The target is the bacterial phosphoribosylformylglycinamidine synthase subunit PurS.

Target sequence: MRVRVLVRPKRGILDPQGEAVRSALPALGFEGVRSVRVGRLIELELESEAEVEAMCRRLLANPTTEEYEWEVVG

Starting antibody Fv, numbered sequentially along each chain: VH: QVQLVQSGAEVKKPGASVKVSCKASGYTFTDYRIHWVRQAPGQGLEWMGYINPSTGYTKYNEKFKGKATMTSDTSASTAYMELSSLRSDDTAVYYCARMLRWGPYGLDYWGQGTTVTVSS VL: DIVMTQSPSTLSASVGDRVTITCKASQSIDSVLAWYQQKPGKAPKLLISDASTLQSGVPSRFSGSGSGTEFTLTISSLQPDDFATYFCQQKFVRHYTFGQGTKLEIK

The two are predicted to dock like this:
Amino acid sequence: MRVRVLVRPKRGILDPQGEAVRSALPALGFEGVRSVRVGRLIELELESEAEVEAMCRRLLANPTTEEYEWEVVG
Amino acid sequence: QVQLVQSGAEVKKPGASVKVSCKASGYTFTDYRIHWVRQAPGQGLEWMGYINPSTGYTKYNEKFKGKATMTSDTSASTAYMELSSLRSDDTAVYYCARMLRWGPYGLDYWGQGTTVTVSS
Amino acid sequence: DIVMTQSPSTLSASVGDRVTITCKASQSIDSVLAWYQQKPGKAPKLLISDASTLQSGVPSRFSGSGSGTEFTLTISSLQPDDFATYFCQQKFVRHYTFGQGTKLEIK
Repeated sequence: MRVRVLVRPKRGILDPQGEAVRSALPALGFEGVRSVRVGRLIELELESEAEVEAMCRRLLANPTTEEYEWEVVG
Repeated sequence: QVQLVQSGAEVKKPGASVKVSCKASGYTFTDYRIHWVRQAPGQGLEWMGYINPSTGYTKYNEKFKGKATMTSDTSASTAYMELSSLRSDDTAVYYCARMLRWGPYGLDYWGQGTTVTVSS
Repeated sequence: DIVMTQSPSTLSASVGDRVTITCKASQSIDSVLAWYQQKPGKAPKLLISDASTLQSGVPSRFSGSGSGTEFTLTISSLQPDDFATYFCQQKFVRHYTFGQGTKLEIK
């Protein structure tokens, strides 16, 4: 089965990549952007979803600074 | 203020179908999965399944596969659950509730429940 | 599916008592467990997520503990408003099973 995991910085946590994107958008003519968060997509191919929650909590996301979401997609 | 408002009570005959609605307000609808939970008279809570409105993905409790169909309309911030081929043991209160997609949180807001009564 | 077993099924206690409700999972669920309170004729209310995290607006007399297979909900000083049925729910495997419930009756 295929599992999609999304990981992103929690609100209020420093996100330099998101801030770099946010600060550059007005120079390119895009106005009204209030915030940007940049995260990562992790795609898993595995036999069972049973351990995905544990993988997220123990490795795939930093529980202090990040939040995660996952879904079976195939 | 977060609110989930369900459609009103239904009385149905065996063999009919029913579609329960759950209209959400006060939050970003696609940030939360919508779960459906049933409670038969005098019984505990039974998880039926969920829909992820951002993707359309559904997951059903195996007991309700072929019985329940969960859908959503993102433009109306509304989730639906249709029950087919109703029997008398489908008589219950049906709740919708939300769970944040992000992290292992709980069902933090619930609809008021929809009573479905199936009788001949 | 992970079976969630609550004990006791019914608990009678007096105002001011410390009460404990136990929930046992048929396999490890780490700390991915929630507790709900349900009063007659009303929808359940979330009390605790992730075994021990108190939901905003829930009185501090409620607390949760445990990991792996055994979990407890504790009310440190029972109030009249705490008369209700309590359910645990595991969310570790996405067949989100509830315990059978514990009815708390105030003497």

All structures and binding outcomes described here are computed predictions, not measurements.

## VL D30E

Does VL D30E enhance affinity, reduce it or leave it unchanged? It is predicted to enhance affinity. In CDR-L1, VL Asp30 forms a salt bridge with Arg58 on a target helix. Glutamate keeps that bridge and adds one to target Arg57, probably because its extra methylene brings the charge within reach of both arginines. This design becomes the template, the best so far, on which further mutations are made.

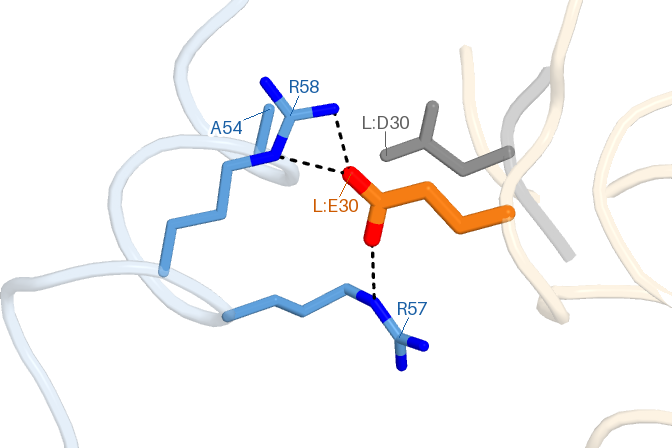
VL D30E, with the old side chain in gray, the new one in orange, and target Ala54, Arg57 and Arg58 in blue. In every panel, a dashed line is a polar contact in that particular model; the discussion ignores those that don't recur across predictions.

## VL V32W

Should VL V32W be considered a gain-of-binding mutation? No, it is predicted to lose binding. VL Val32 in CDR-L1 rests against target Arg57. Tryptophan also reaches target Glu53 and Ala54, and VH Pro104 now meets Arg57, but that arginine loses its salt bridge to VL Glu30 and its hydrogen bond to VL Ser31. The bulky ring seems to disrupt polar contacts worth more than the added packing, and valine stays.

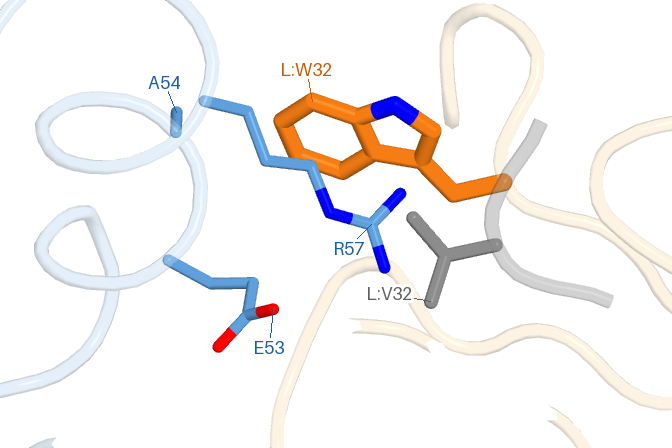
VL V32W beside target Glu53, Ala54 and Arg57.

## VH W102Y

Is VH W102Y an improvement or a regression over the template? It is a large regression in predicted binding. VH Trp102 in CDR-H3 lies across the target's strands, touching Leu6, Arg8, Glu67, Tyr68 and Glu69. The tyrosine design cannot be placed reliably on the target, so its contacts are uncertain. The broad indole, which is retained, may cover this surface in a way that a smaller side chain cannot.

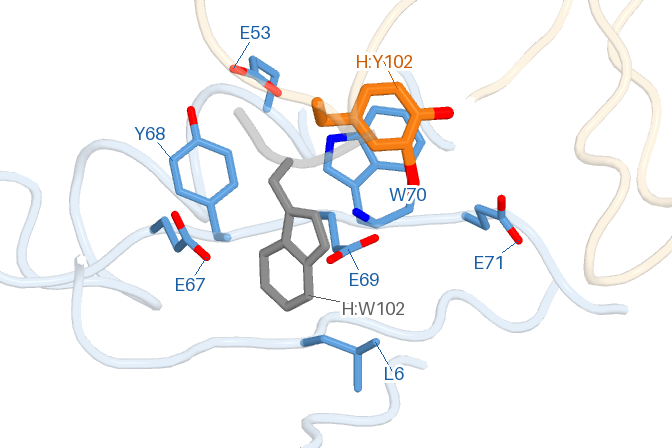
VH W102Y with target residues including Leu6, Glu67, Tyr68 and Glu69.

## VH Y50F

Does VH Y50F impair binding? No, modelled binding stays about the same. In the template, VH Tyr50 in CDR-H2 lies against target Glu71 and hydrogen-bonds to it. Phenylalanine makes no consistent target contact, and VL Arg94 loses its salt bridge to Glu71. New contacts may compensate: VH Arg33 and Asn52 engage target Glu69, and VH Thr55 hydrogen-bonds to target Glu71. The template keeps tyrosine.

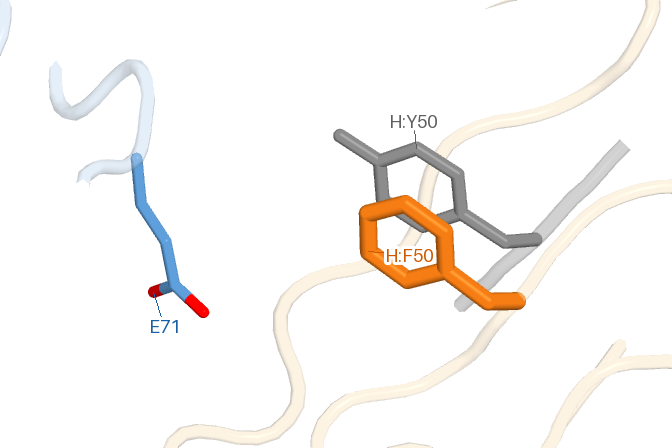
VH Y50F next to target Glu71.

## VH Y50G

Is VH Y50G affinity-enhancing, affinity-reducing or neutral? It is predicted to reduce affinity. Glycine gives up the tyrosine's contacts with target Glu71, and VL Arg94 switches its salt bridge from there to target Glu49. Phenylalanine loses the same Glu71 contacts at no evident cost, so the ring itself may matter, perhaps as a support for neighboring binder residues. Tyrosine again stays.

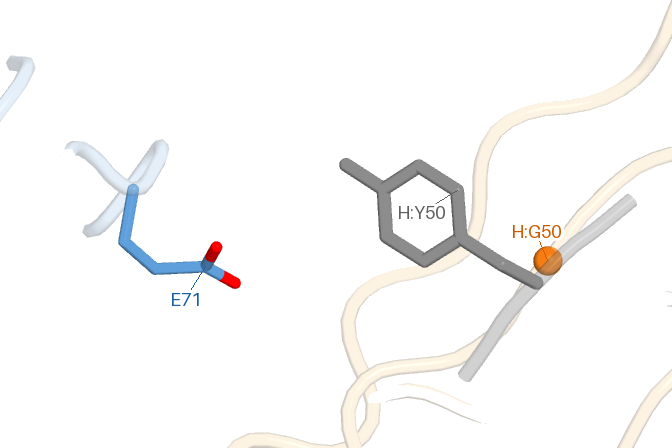
VH Y50G next to target Glu71.

## VL D50Q

Does VL D50Q count as a gain in binding? No, computed binding weakens. VL Asp50 in CDR-L2 forms a salt bridge with target Arg57, whereas neutral glutamine offers only a hydrogen bond. New packing between VH Pro104 and target Glu53 does not make up the difference. The arginine appears to favor a charged partner here, and aspartate is kept.

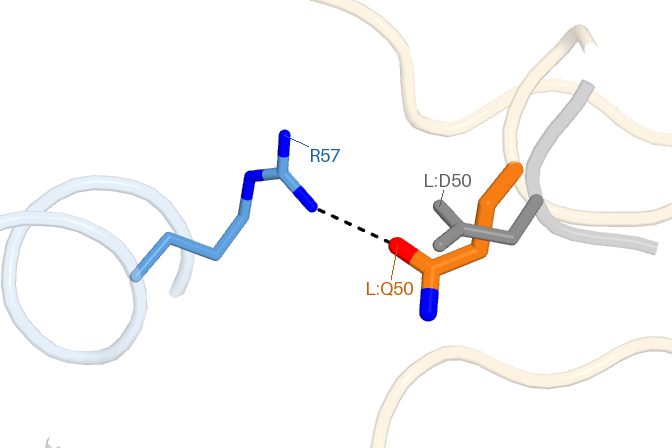
VL D50Q beside target Arg57.

## VH Y57I

In terms of binding, does VH Y57I improve on the template or fall behind it? It is predicted to be a large improvement. VH Tyr57 in CDR-H2 sits against target Glu71 and Val72, while isoleucine touches only Glu71. The contacts do not explain the gain, although a compact, branched side chain may fit more easily against this strand. The template now carries VL D30E + VH Y57I.

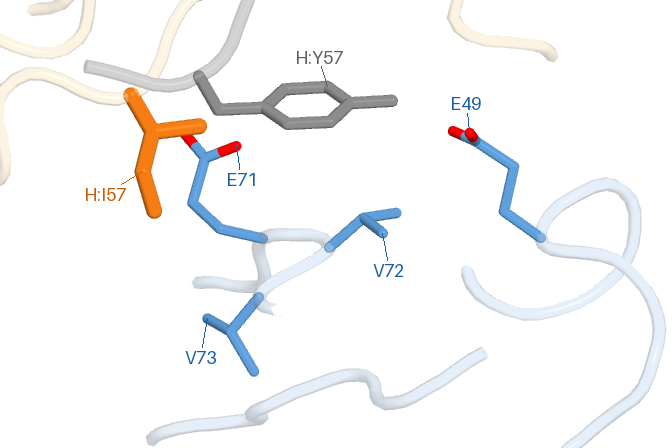
VH Y57I with target Glu49, Glu71, Val72 and Val73.

## VH W102Q

Is binding impaired by VH W102Q? Yes, it is predicted to weaken. Glutamine still touches target Glu67 and Tyr68 and hydrogen-bonds to Glu69, but lacks the tryptophan's reach to target Leu6 and Arg8. VH Tyr50 and Pro104 lose packing, and VL Arg94 trades its hydrogen bond to the target Trp70 backbone for a salt bridge with target Glu49. As with tyrosine, the result suggests that broad coverage matters, and tryptophan remains.

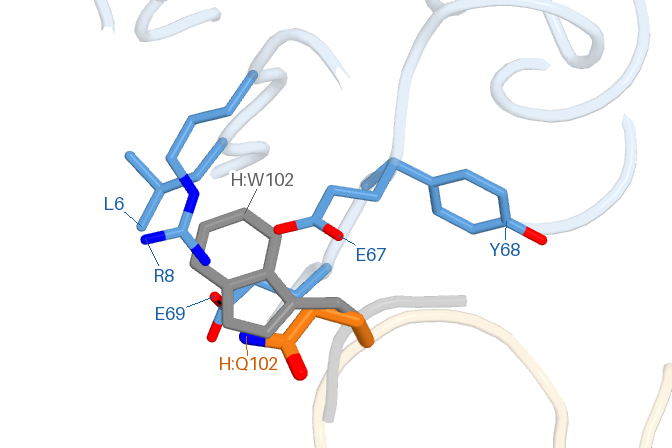
VH W102Q with target Leu6, Arg8, Glu67, Tyr68 and Glu69.

## VH R33A

How should the effect of VH R33A on affinity be classified? It is predicted to be strongly affinity-reducing. VH Arg33 in CDR-H1 hydrogen-bonds to the backbone of target Trp70 and forms a salt bridge with target Glu71. Alanine, short and uncharged, makes no lasting contact. Arginine probably anchors the binder to this acidic strand, and it stays in the template.

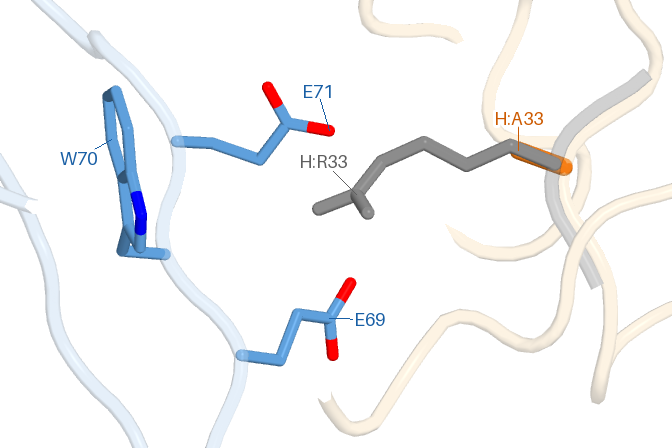
VH R33A beside target Glu69, Trp70 and Glu71.

## VL E30I

Is VL E30I a gain-of-binding mutation? No, predicted binding falls sharply. Isoleucine lies against target Ala54 and Arg57 but cannot replace glutamate's salt bridges with Arg57 and Arg58. VL Arg94 also lets go of target Trp70, and VH Tyr50 loses its packing against target Glu71. Nonpolar contact seems a poor substitute for charge pairing on this helix, and the mutation is dropped.

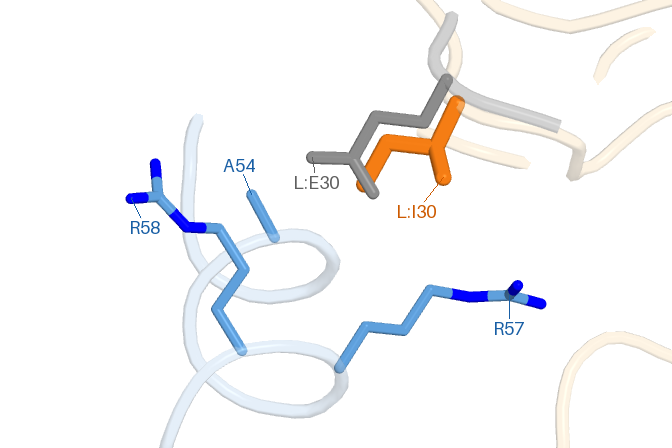
VL E30I with target Ala54, Arg57 and Arg58.

## VL E30W

Against the template, is VL E30W an improvement or a regression? Modelled binding shows a large regression. Tryptophan spreads over target Ala54, Arg57 and Arg58, and VL Val32 gains contact with target Glu53, but glutamate's salt bridges vanish. So do the contacts of VH Pro104 with target Tyr68 and VL Arg94 with target Glu71. Touching both arginines is apparently not enough without a negative charge, and glutamate stays.

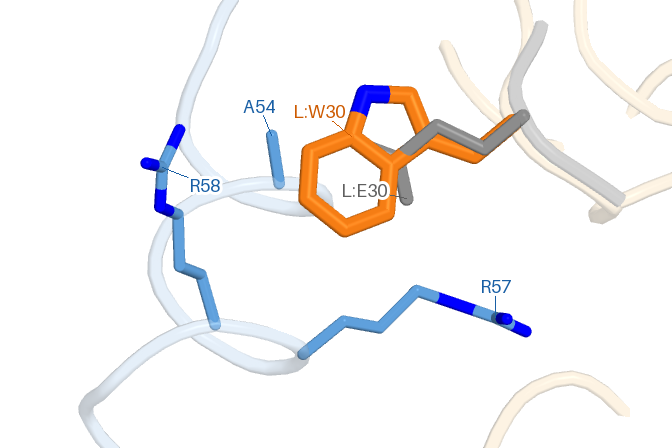
VL E30W with target Ala54, Arg57 and Arg58.

## VH N52R

Does VH N52R impair binding to the target? Yes, predicted binding is severely impaired. VH Asn52 in CDR-H2 hydrogen-bonds to target Glu71. Arginine presses against that residue and forms salt bridges with it and target Glu69, which looks favorable and does not explain the loss. Meanwhile VL Arg94 loses its hydrogen bond to the target Trp70 backbone and pairs with target Glu49. Another large cation may crowd a site already served by VH Arg33 and VL Arg94. Asparagine is kept.

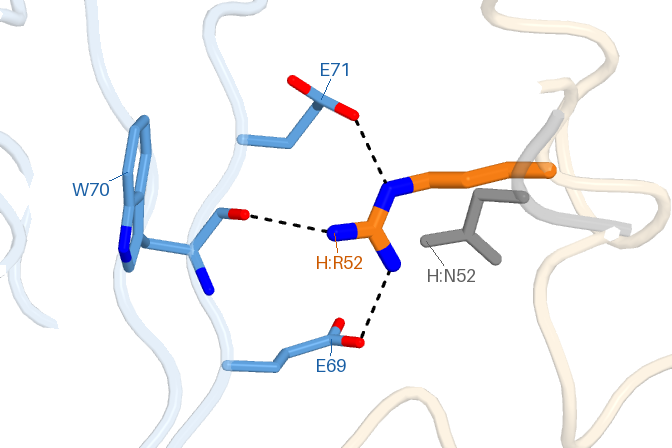
VH N52R beside target Glu69, Trp70 and Glu71.

## VL S31T

Is VL S31T enhancing, reducing or neutral for affinity? It is predicted to be roughly neutral. Serine and threonine both hydrogen-bond to target Arg57 from this CDR-L1 position, suggesting that the hydroxyl does the same job and the extra methyl group is tolerated. The template keeps serine.

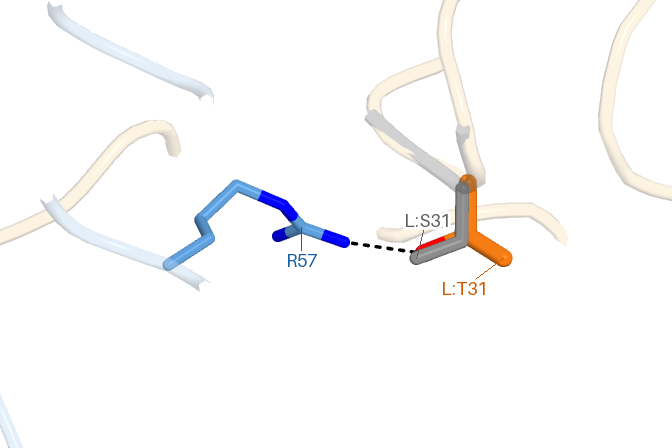
VL S31T next to target Arg57.

## VL D50Y

Should VL D50Y be regarded as gaining binding? No, a large loss is predicted. Tyrosine leans on target Arg57 in place of aspartate's salt bridge, and VL Ser31 loses its hydrogen bond to that arginine. VH Tyr50 also releases target Glu71, although VH Asn52 and Thr55 gain contacts there. As with glutamine, the missing charge is a likely cause, perhaps compounded by bulk. Aspartate remains.

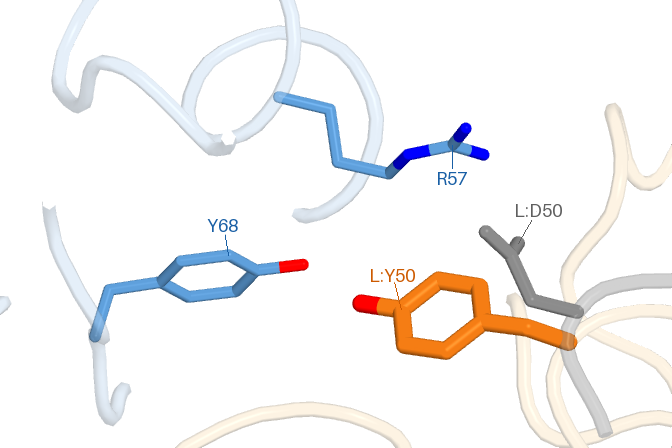
VL D50Y with target Arg57 and Tyr68.

## VH L100Y

For binding, is VH L100Y a step forward or back from the template? It is a predicted improvement. VH Leu100 in CDR-H3 has no consistent contact with the target, while tyrosine just grazes target Arg8 and Glu67. Its longer, polar-tipped side chain may suit that charged patch, though such light contact does not firmly explain the gain. The mutation is carried forward.

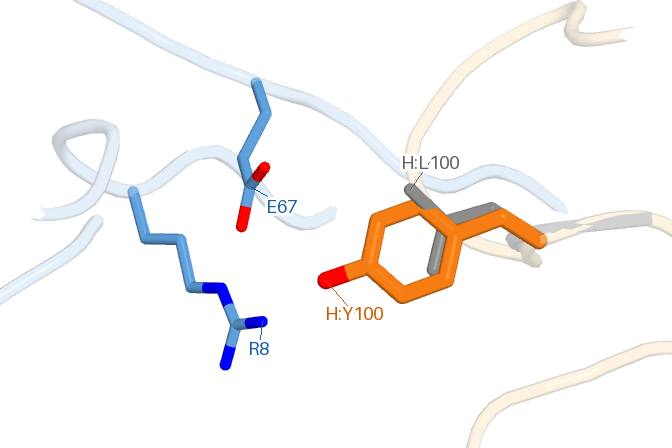
VH L100Y with target Arg8 and Glu67.

## What the predictions favor

The best design overall is VL D30E + VH Y57I + VH L100Y, which is predicted to bind far better than the starting Fv.

Its sequence is: VH: QVQLVQSGAEVKKPGASVKVSCKASGYTFTDYRIHWVRQAPGQGLEWMGYINPSTGITKYNEKFKGKATMTSDTSASTAYMELSSLRSDDTAVYYCARMYRWGPYGLDYWGQGTTVTVSS VL: DIVMTQSPSTLSASVGDRVTITCKASQSIESVLAWYQQKPGKAPKLLISDASTLQSGVPSRFSGSGSGTEFTLTISSLQPDDFATYFCQQKFVRHYTFGQGTKLEIK

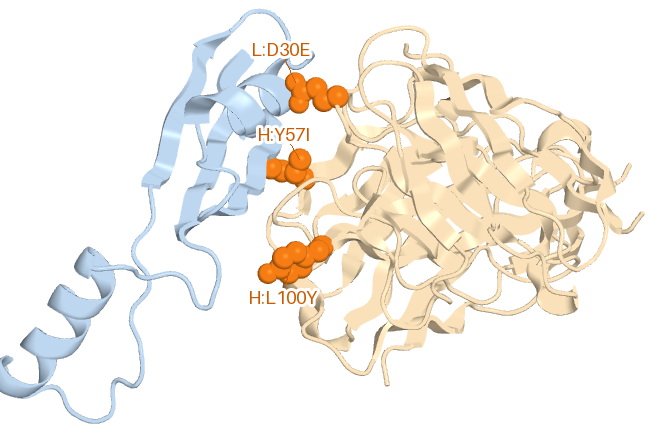
The whole final complex, with the target in pale blue, the binder in pale orange, and the side chains from VL D30E + VH Y57I + VH L100Y as orange spheres.

At the target helix bearing Arg57 and Arg58, the predictions favor negative charge: glutamate at VL 30 and aspartate at VL 50. Serine or threonine at VL 31 supplies a hydrogen bond, and compact VL Val32 appears to leave room for these contacts.

Along the target strand from Glu67 to Glu71, they favor the broad ring of VH Trp102 and the charge and backbone hydrogen bond of VH Arg33. Nearby, they prefer an aromatic ring at VH 50, asparagine over arginine at VH 52, isoleucine over tyrosine at VH 57 and tyrosine over leucine at VH 100. VH Lys59, Arg101, Gly103 and Pro104 and VL Phe92 and Arg94 also contact the target, but no design tests them.

The changes to avoid, by these predictions, are removing the acids at VL 30 and 50, shrinking VH Arg33 or Trp102, stripping the ring from VH 50, and placing bulky residues at VL 32 or VH 52, even when they add contacts.